# Substitutions in a nanobody designed against a DUF5678 domain-containing protein

Target, a DUF5678 domain-containing protein from Acidobacteriota: MASADVDRIIEEARRLPPDDKRRLREALDREEQAKVQPSDRAVDLSRELRWIEEHRSEYAGQWVAVRGDRLLSNGPNGKEVYEAARAAGDESPFVTRIEPTDDLPFGGW

Starting nanobody: QVQLQESGGGLVQAGGSLRLSCAASGSVSSNNIMGWYRQAPGKQREFVAISVRGQTSYAGSVKGRFTISRDNAKNTVYLQMNSLEPEDTAVYYCNVEVRFESYWGQGTQVTVSA

Co-folded model of the target and the binder:
Amino acid sequence: MASADVDRIIEEARRLPPDDKRRLREALDREEQAKVQPSDRAVDLSRELRWIEEHRSEYAGQWVAVRGDRLLSNGPNGKEVYEAARAAGDESPFVTRIEPTDDLPFGGW
Amino acid sequence: QVQLQESGGGLVQAGGSLRLSCAASGSVSSNNIMGWYRQAPGKQREFVAISVRGQTSYAGSVKGRFTISRDNAKNTVYLQMNSLEPEDTAVYYCNVEVRFESYWGQGTQVTVSA
């Protein structure tokens, strides 16, 4: 998020009624606590990863957004795949690339 | 851009252990997927282990023997491989996904002799 956007959000937050400021603070605190907590409740990715292995040839070379054993979106562009899954209602989908079969890895450079 | 450098591969007898390391240049956070894959000659590259958001997952063939860990302060992911078997022989690759881009190291050879 650009610095100018953050400053604008701060100004809007300052104008909230006290109860709404408290609600905002509590929501942000909950979000931060979730990030800090390495989870005893860690999301088990085995369902997503099993789906990916079972469908590797079908979606090779594509990005996929997956929840459990369901495909939410797929395609050659990871950002578009992510945004399509969010538009379908999944706030934090697991998005990853299915590597092409038989390709040799190439480092990012 | 992210550059990856693997190390720690080599020759080991069956039943032995190795620890692989992969150092990433650039900013990588716990929210970014870091993982290990491997490819044996004549076979498809296969998933080994992944770490994201403090969570880990493993391929069934390595579960209980391999452990992925990471040091976010050093931008480094590790793969501890115990109870190695000849079937674990492969080139092991580090992978990072950042901003919907996938980055790969050049690989490190692991050879397990009977």

The starting binder meets the target at strand residues Trp63 and Phe94–Arg97, helical Leu49, Gly78, Lys79 and Tyr82, and loops including Ala42, Val43 and Glu99. Nothing here is measured; all structures and effects are computational predictions.

Numbering is sequential along each chain, not by an antibody scheme. Substituted residues are the binder's, and their contact partners are the target's. Each mutant is made from, and compared with, the parent, the best design so far.

## p.Gln55Met + p.Tyr103Arg

Gln55 (CDR2) lies against target Ala42 and Val43, hydrogen-bonding to the latter's backbone; Tyr103 (CDR3) has no lasting partner. The mutant is predicted to bind less readily. It cannot be placed reliably, though methionine would plausibly forfeit the hydrogen bond.

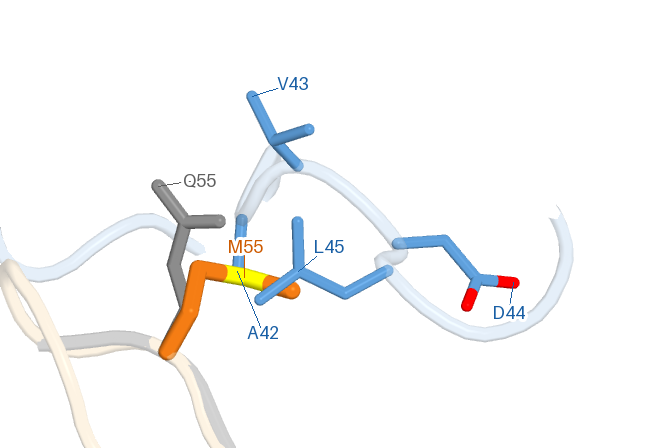
p.Gln55Met overlaid on the parent's pose near target Ala42 and Val43, with the old side chain gray, the new orange and target residues blue. In every panel, a dashed line is a polar contact in that particular model; only those that persist from model to model count as bonds in the text.

## p.Gln55Trp + p.Glu97Trp

Gln55 changes alongside Glu97 (CDR3), which contacts target Trp63, hydrogen-bonds to Thr96 and the Arg97 backbone, and sits near like-charged Glu99. The computed consequence is a large loss. No dependable complex emerges; two bulky rings may fit these polar contacts poorly.

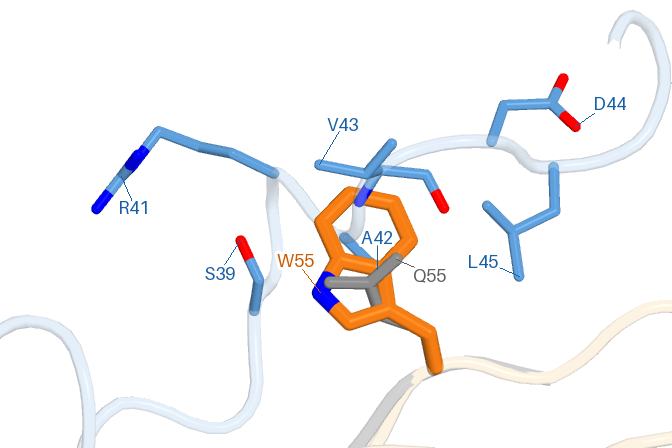
p.Gln55Trp overlaid on the parent's pose near target Ala42 and Val43.

## p.Asn31Ser + p.Gln55Ser

Asn31 (CDR1) has no steady partner, and Gln55 holds the target Val43 backbone. These substitutions improve predicted binding, and the mutant becomes the parent. The binder shifts, bringing its framework Phe47 against target Glu53 and Arg56. Ser31 stays free, while Ser55 hydrogen-bonds to the Val43 and Leu45 backbones, suggesting that a short hydroxyl side chain suits this stretch.

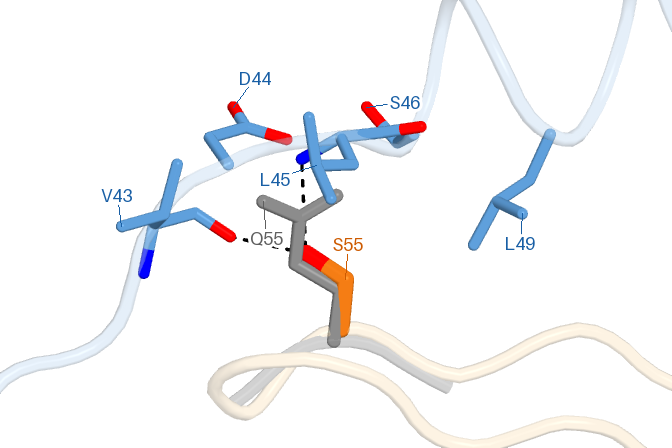
p.Gln55Ser near target Val43 and Leu45, with the old binder overlaid on the new pose.

## p.Thr56Arg + p.Phe100Met

Thr56 (CDR2) grazes target Leu49; Phe100 (CDR3) nestles among Trp63, Gly78, Lys79, Tyr82 and Val95. Predicted binding falls sharply. The mutant's placement is uncertain, but flexible methionine may fill this aromatic-lined pocket less well than a ring.

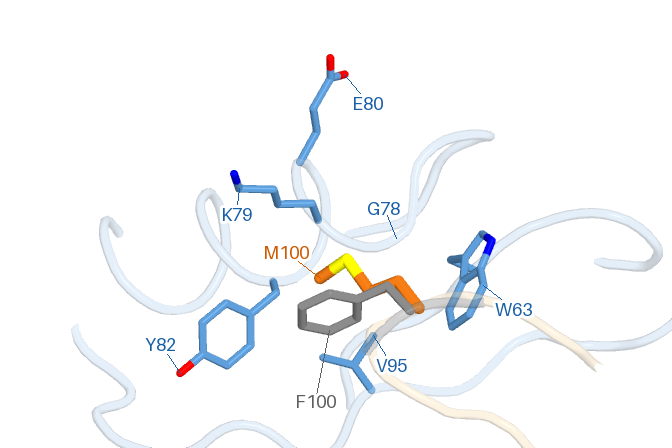
p.Phe100Met overlaid on the parent's pose among target Trp63, Tyr82 and Val95.

## p.Ser57Thr + p.Phe100Tyr

Ser57 (CDR2) touches target Leu49, and Phe100 fills the pocket. The mutant is predicted to bind worse than the parent. Thr57 keeps Leu49, but Tyr100 loses Trp63 and Val95, perhaps because its hydroxyl is awkward to bury.

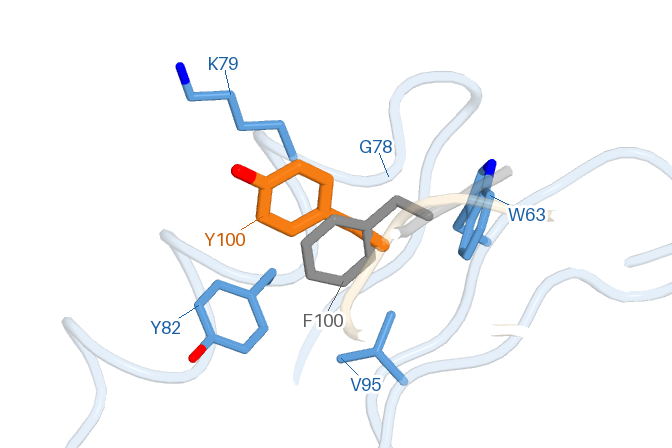
p.Phe100Tyr with target Trp63, Gly78, Lys79, Tyr82 and Val95.

## p.Ser55Tyr + p.Ser102Asp

Ser55 holds the target Val43 and Leu45 backbones; Ser102 (CDR3) hydrogen-bonds to Glu99. The modelled interface is plausibly less stable. The binder shifts, and Asp102 gains a salt bridge with target Arg97. Tyr55 rests on Leu45, Ser46 and Leu49 without either backbone bond, a loss that may outweigh the new charge pair.

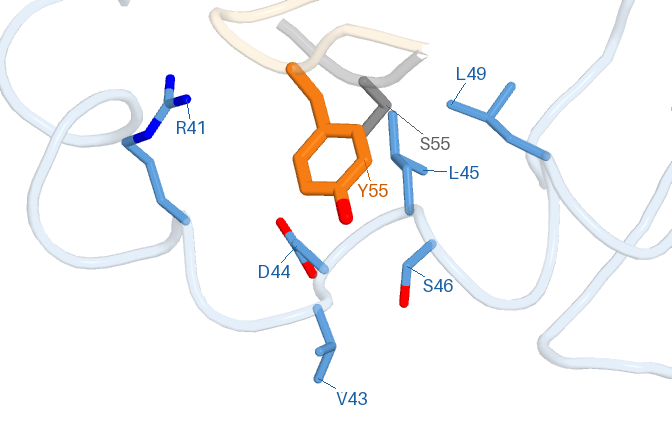
p.Ser55Tyr beside target Val43, Leu45, Ser46 and Leu49.

## p.Ser29Arg + p.Ile33Leu

In CDR1, Ser29 has no regular partner and Ile33 lies against target Phe94 and Thr96. The mutant is predicted to bind more readily and becomes the parent. Leu33 only brushes those residues, but Arg29 forms a salt bridge with target Asp40, and binder Ser31 now engages Pro38 and Asp40. Anchoring this loop is the likely benefit.

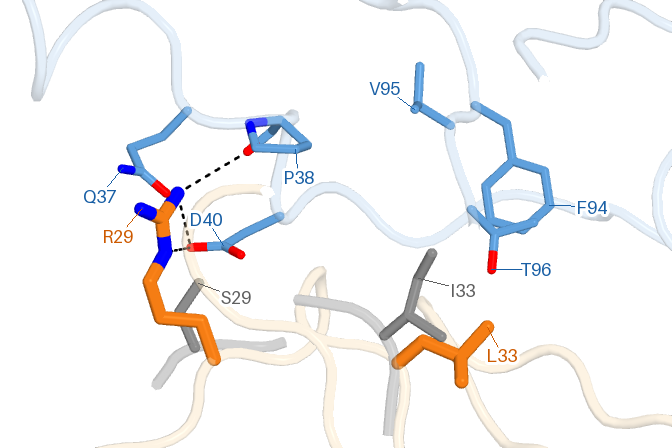
p.Ser29Arg and p.Ile33Leu with target Asp40, Phe94 and Thr96.

## p.Ile50Leu + p.Ser102Gly

Ile50 (CDR2) contacts target Leu49, and Ser102 bonds to Glu99. Predicted complex formation shows little difference, so the parent stays. Leu50 preserves the hydrophobic contact, while Gly102 has no steady partner, suggesting that the serine's bond contributes little.

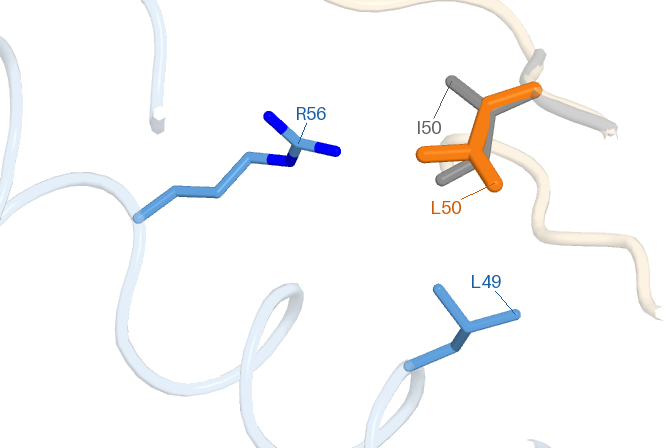
p.Ile50Leu near target Leu49 and Arg56.

## p.Leu33Phe + p.Val52Ile

Leu33 skims target Phe94 and Thr96; Val52 (CDR2) rests on Phe94. Together the substitutions greatly impair predicted binding. Phe33 meets Thr96 and Ile52 adds Leu45, while binder Ser31 loses its backbone bond to Asp40. Crowding is possible, but the contacts do not explain so large a drop.

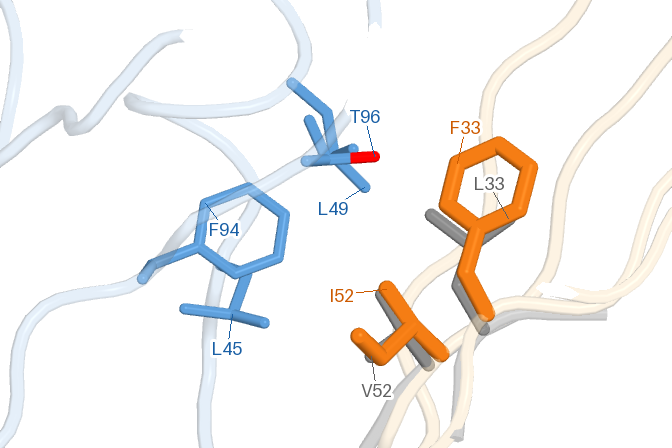
p.Val52Ile and p.Leu33Phe with target Leu45, Phe94 and Thr96.

## p.Arg53Lys + p.Ser55Ala

Arg53 (CDR2) hydrogen-bonds to target Ser39 and the Arg41 and Val43 backbones; Ser55 holds the Val43 and Leu45 backbones. Predicted binding goes down steeply. Lys53 contacts only Leu45, Ala55 barely reaches Leu45 and Leu49, and binder Arg29 and Ser30 release Asp40. Keeping the charge while removing both guanidinium and hydroxyl seems insufficient to hold this loop.

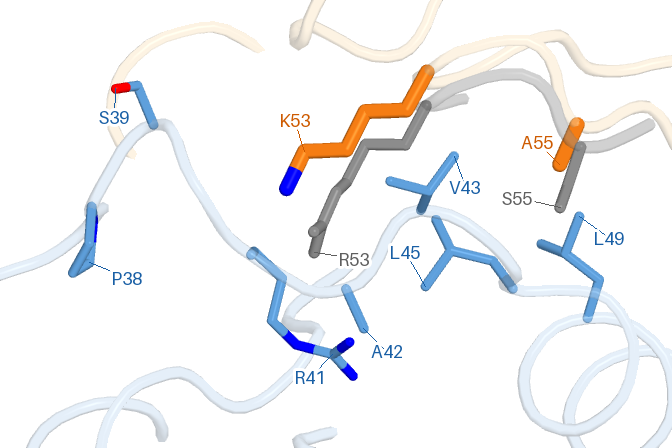
p.Arg53Lys and p.Ser55Ala near target Ser39, Val43 and Leu45.

## p.Ser31Pro + p.Glu97Phe

Ser31 touches target Pro38 and hydrogen-bonds to Asp40; Glu97 bonds to Thr96 and the Arg97 backbone. The mutant is expected to bind far worse than the parent. No trustworthy arrangement results. Proline lacks both hydroxyl and backbone NH, and phenylalanine has no polar tip, so either site could be responsible.

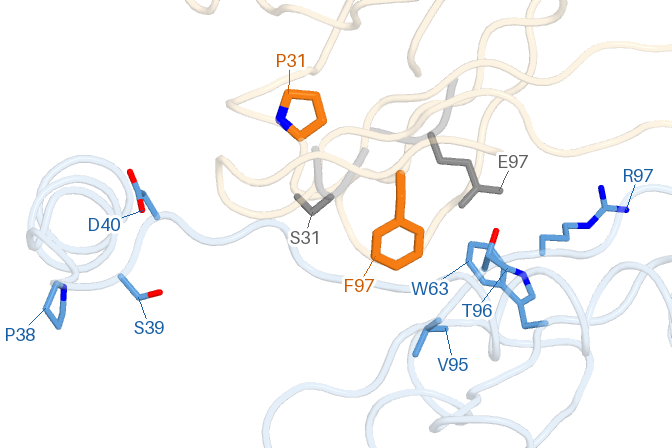
p.Glu97Phe and p.Ser31Pro with target Asp40, Trp63 and Thr96.

## p.Asn95Pro + p.Arg99Leu

In CDR3, Asn95 lightly touches target Glu99, and Arg99 has no stable partner. The modelled interface is plausibly less stable. Leu99 reaches target Gln37, Pro95 makes no lasting contact, and binder Arg53 loses a bond to Ser39. With other contacts gained, the cause is unclear; proline may distort the base of CDR3.

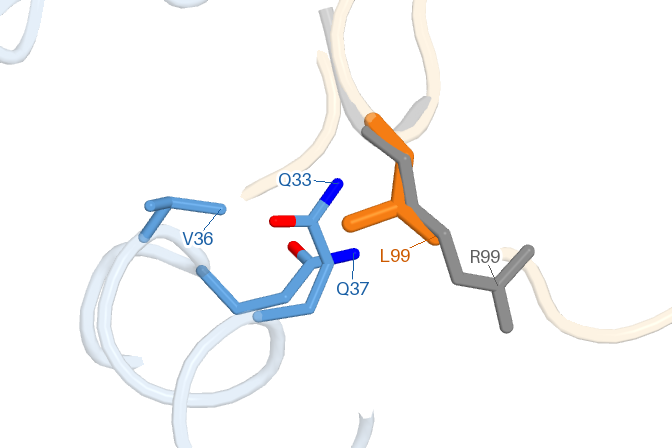
p.Arg99Leu near target Gln33, Val36 and Gln37.

## p.Arg29Ser + p.Ser31Asn

Arg29 and Ser31, both engaging target Asp40, revert to their starting residues. The binder is predicted to bind less readily. Neither replacement finds a steady partner, and binder Ser30 and Arg53 lose bonds to Asp40 and Ser39. Since Leu33 remains, this supports a joint contribution from Arg29 and Ser31.

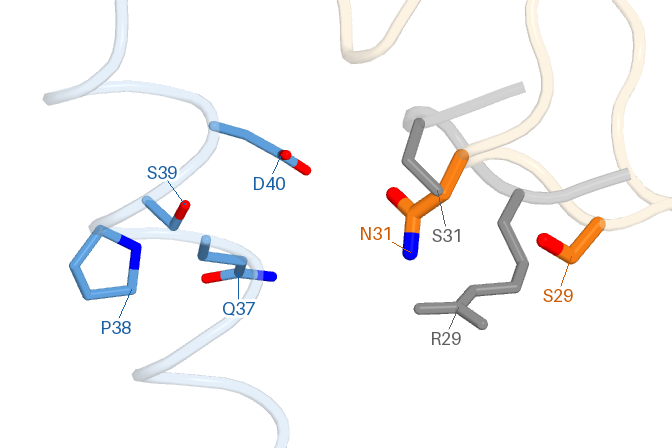
p.Ser31Asn and p.Arg29Ser near target Pro38, Ser39 and Asp40.

## p.Glu97Gln + p.Ser102Val

Glu97 bonds to target Thr96 and the Arg97 backbone near acidic Glu99, which is Ser102's partner. The computed consequence is a gain, and this mutant becomes the parent. Gln97 keeps Trp63 and Thr96 and now bonds to the Val95 backbone, while Val102 settles against Trp63 and Arg97. Relieved repulsion and added nonpolar contact may both help.

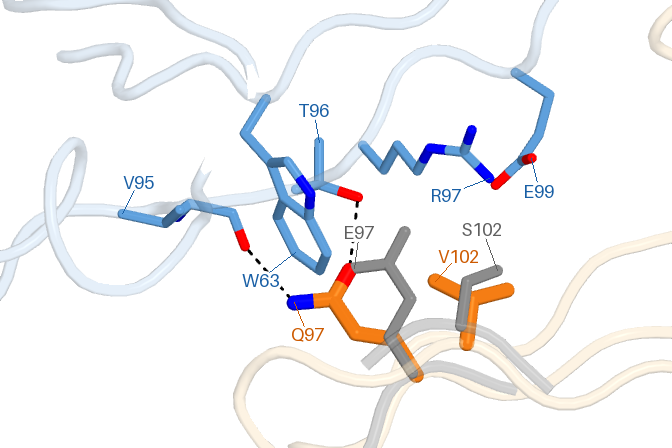
p.Glu97Gln and p.Ser102Val with target Trp63, Val95, Thr96 and Arg97.

## p.Arg29Pro + p.Phe100Leu

Arg29 pairs with target Asp40, and Phe100 occupies the Trp63 pocket. The substitutions impair predicted binding. Pro29 finds no partner, binder Ser30 and Ser31 each lose a bond to Asp40, and Leu100 misses Tyr82. Either weakened anchor could account for the decline.

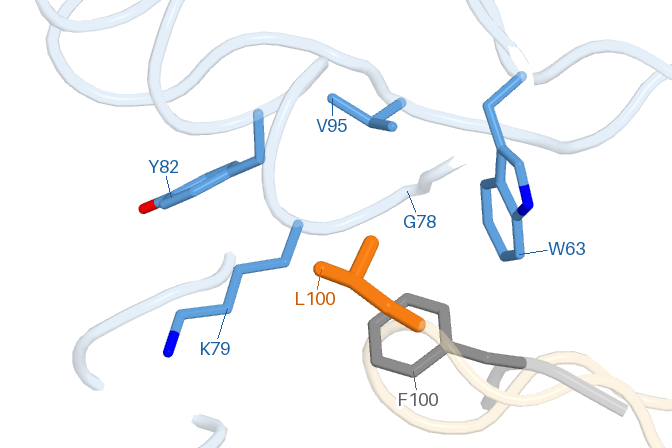
p.Phe100Leu among target Trp63, Tyr82 and Val95.

## p.Arg53Tyr + p.Ser57Thr

Arg53 bonds along the target Ser39–Val43 loop, and Ser57 touches Leu49. Predicted binding stays about level, and the parent is retained. Thr57 keeps Leu49. Tyr53 lies against Val43 and Leu45 without arginine's bonds, and binder Arg29 and Ser30 release Asp40. Ring contacts may compensate, though the tolerance is not fully explained.

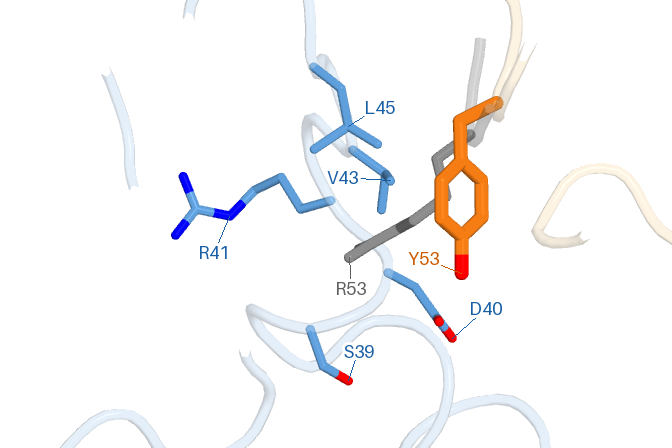
p.Arg53Tyr near target Ser39, Val43 and Leu45.

## p.Arg53Asn + p.Ser57Trp

Arg53, on the target loop, and Ser57, beside Leu49, change again. The mutant is predicted to bind worse than the parent. Trp57 spreads over target Leu49, Arg50 and Glu53, but Asn53 touches only Val43, and binder Arg29 and Ser30 again release Asp40. Asparagine may offer neither arginine's reach nor tyrosine's surface, although Trp57 could share responsibility.

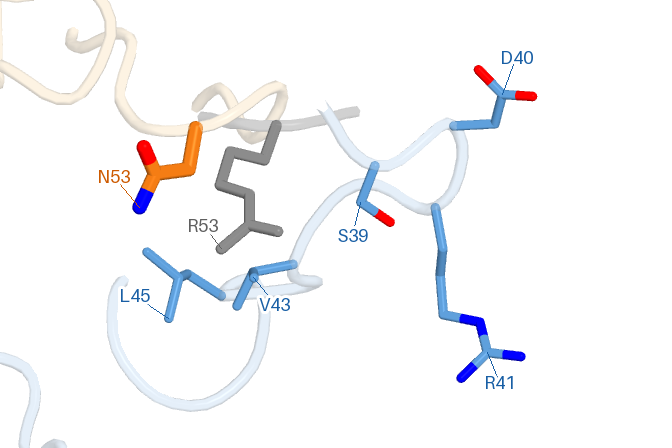
p.Arg53Asn near target Ser39, Val43 and Leu45.

## Final design

The best design carries p.Ser29Arg + p.Asn31Ser + p.Ile33Leu + p.Gln55Ser + p.Glu97Gln + p.Ser102Val. Its interface is confidently modelled, and its predicted binding is far better than the starting nanobody's.

Final sequence: QVQLQESGGGLVQAGGSLRLSCAASGSVRSSNLMGWYRQAPGKQREFVAISVRGSTSYAGSVKGRFTISRDNAKNTVYLQMNSLEPEDTAVYYCNVQVRFEVYWGQGTQVTVSA

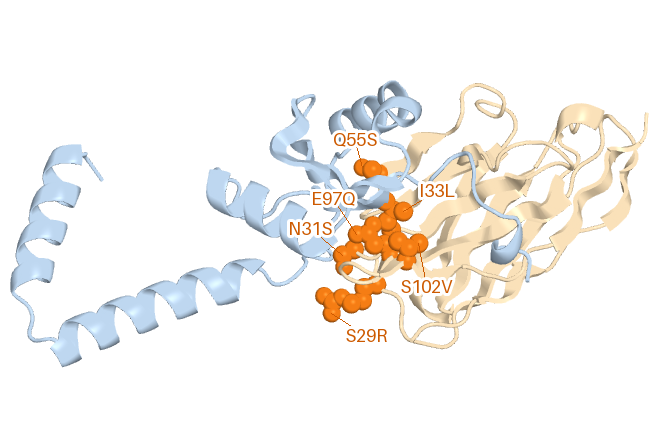
The final complex, with the target pale blue, the binder pale orange and side chains differing from the start as orange spheres.

## What the target wants

Because substitutions come in pairs, single-position preferences are inferences. Along the target's Pro38–Leu45 loop, the predictions favor hydrogen-bonding groups on the binder: Arg29 and Ser31 for Asp40, a small hydroxyl at 55 for the backbone, and arginine at 53, where tyrosine is tolerated alongside Thr57. Modest aliphatic residues at binder positions 50 and 52 cover target Leu49 and Phe94.

Around target Trp63, the predictions favor phenylalanine at binder position 100, neutral but polar glutamine at 97, and valine at 102. They disfavor aromatic rings at 55 or 97, losing the hydroxyl at 55, replacing Phe100 with methionine, tyrosine or leucine, enlarging 33 and 52 together, and proline at 29, 31 or 95.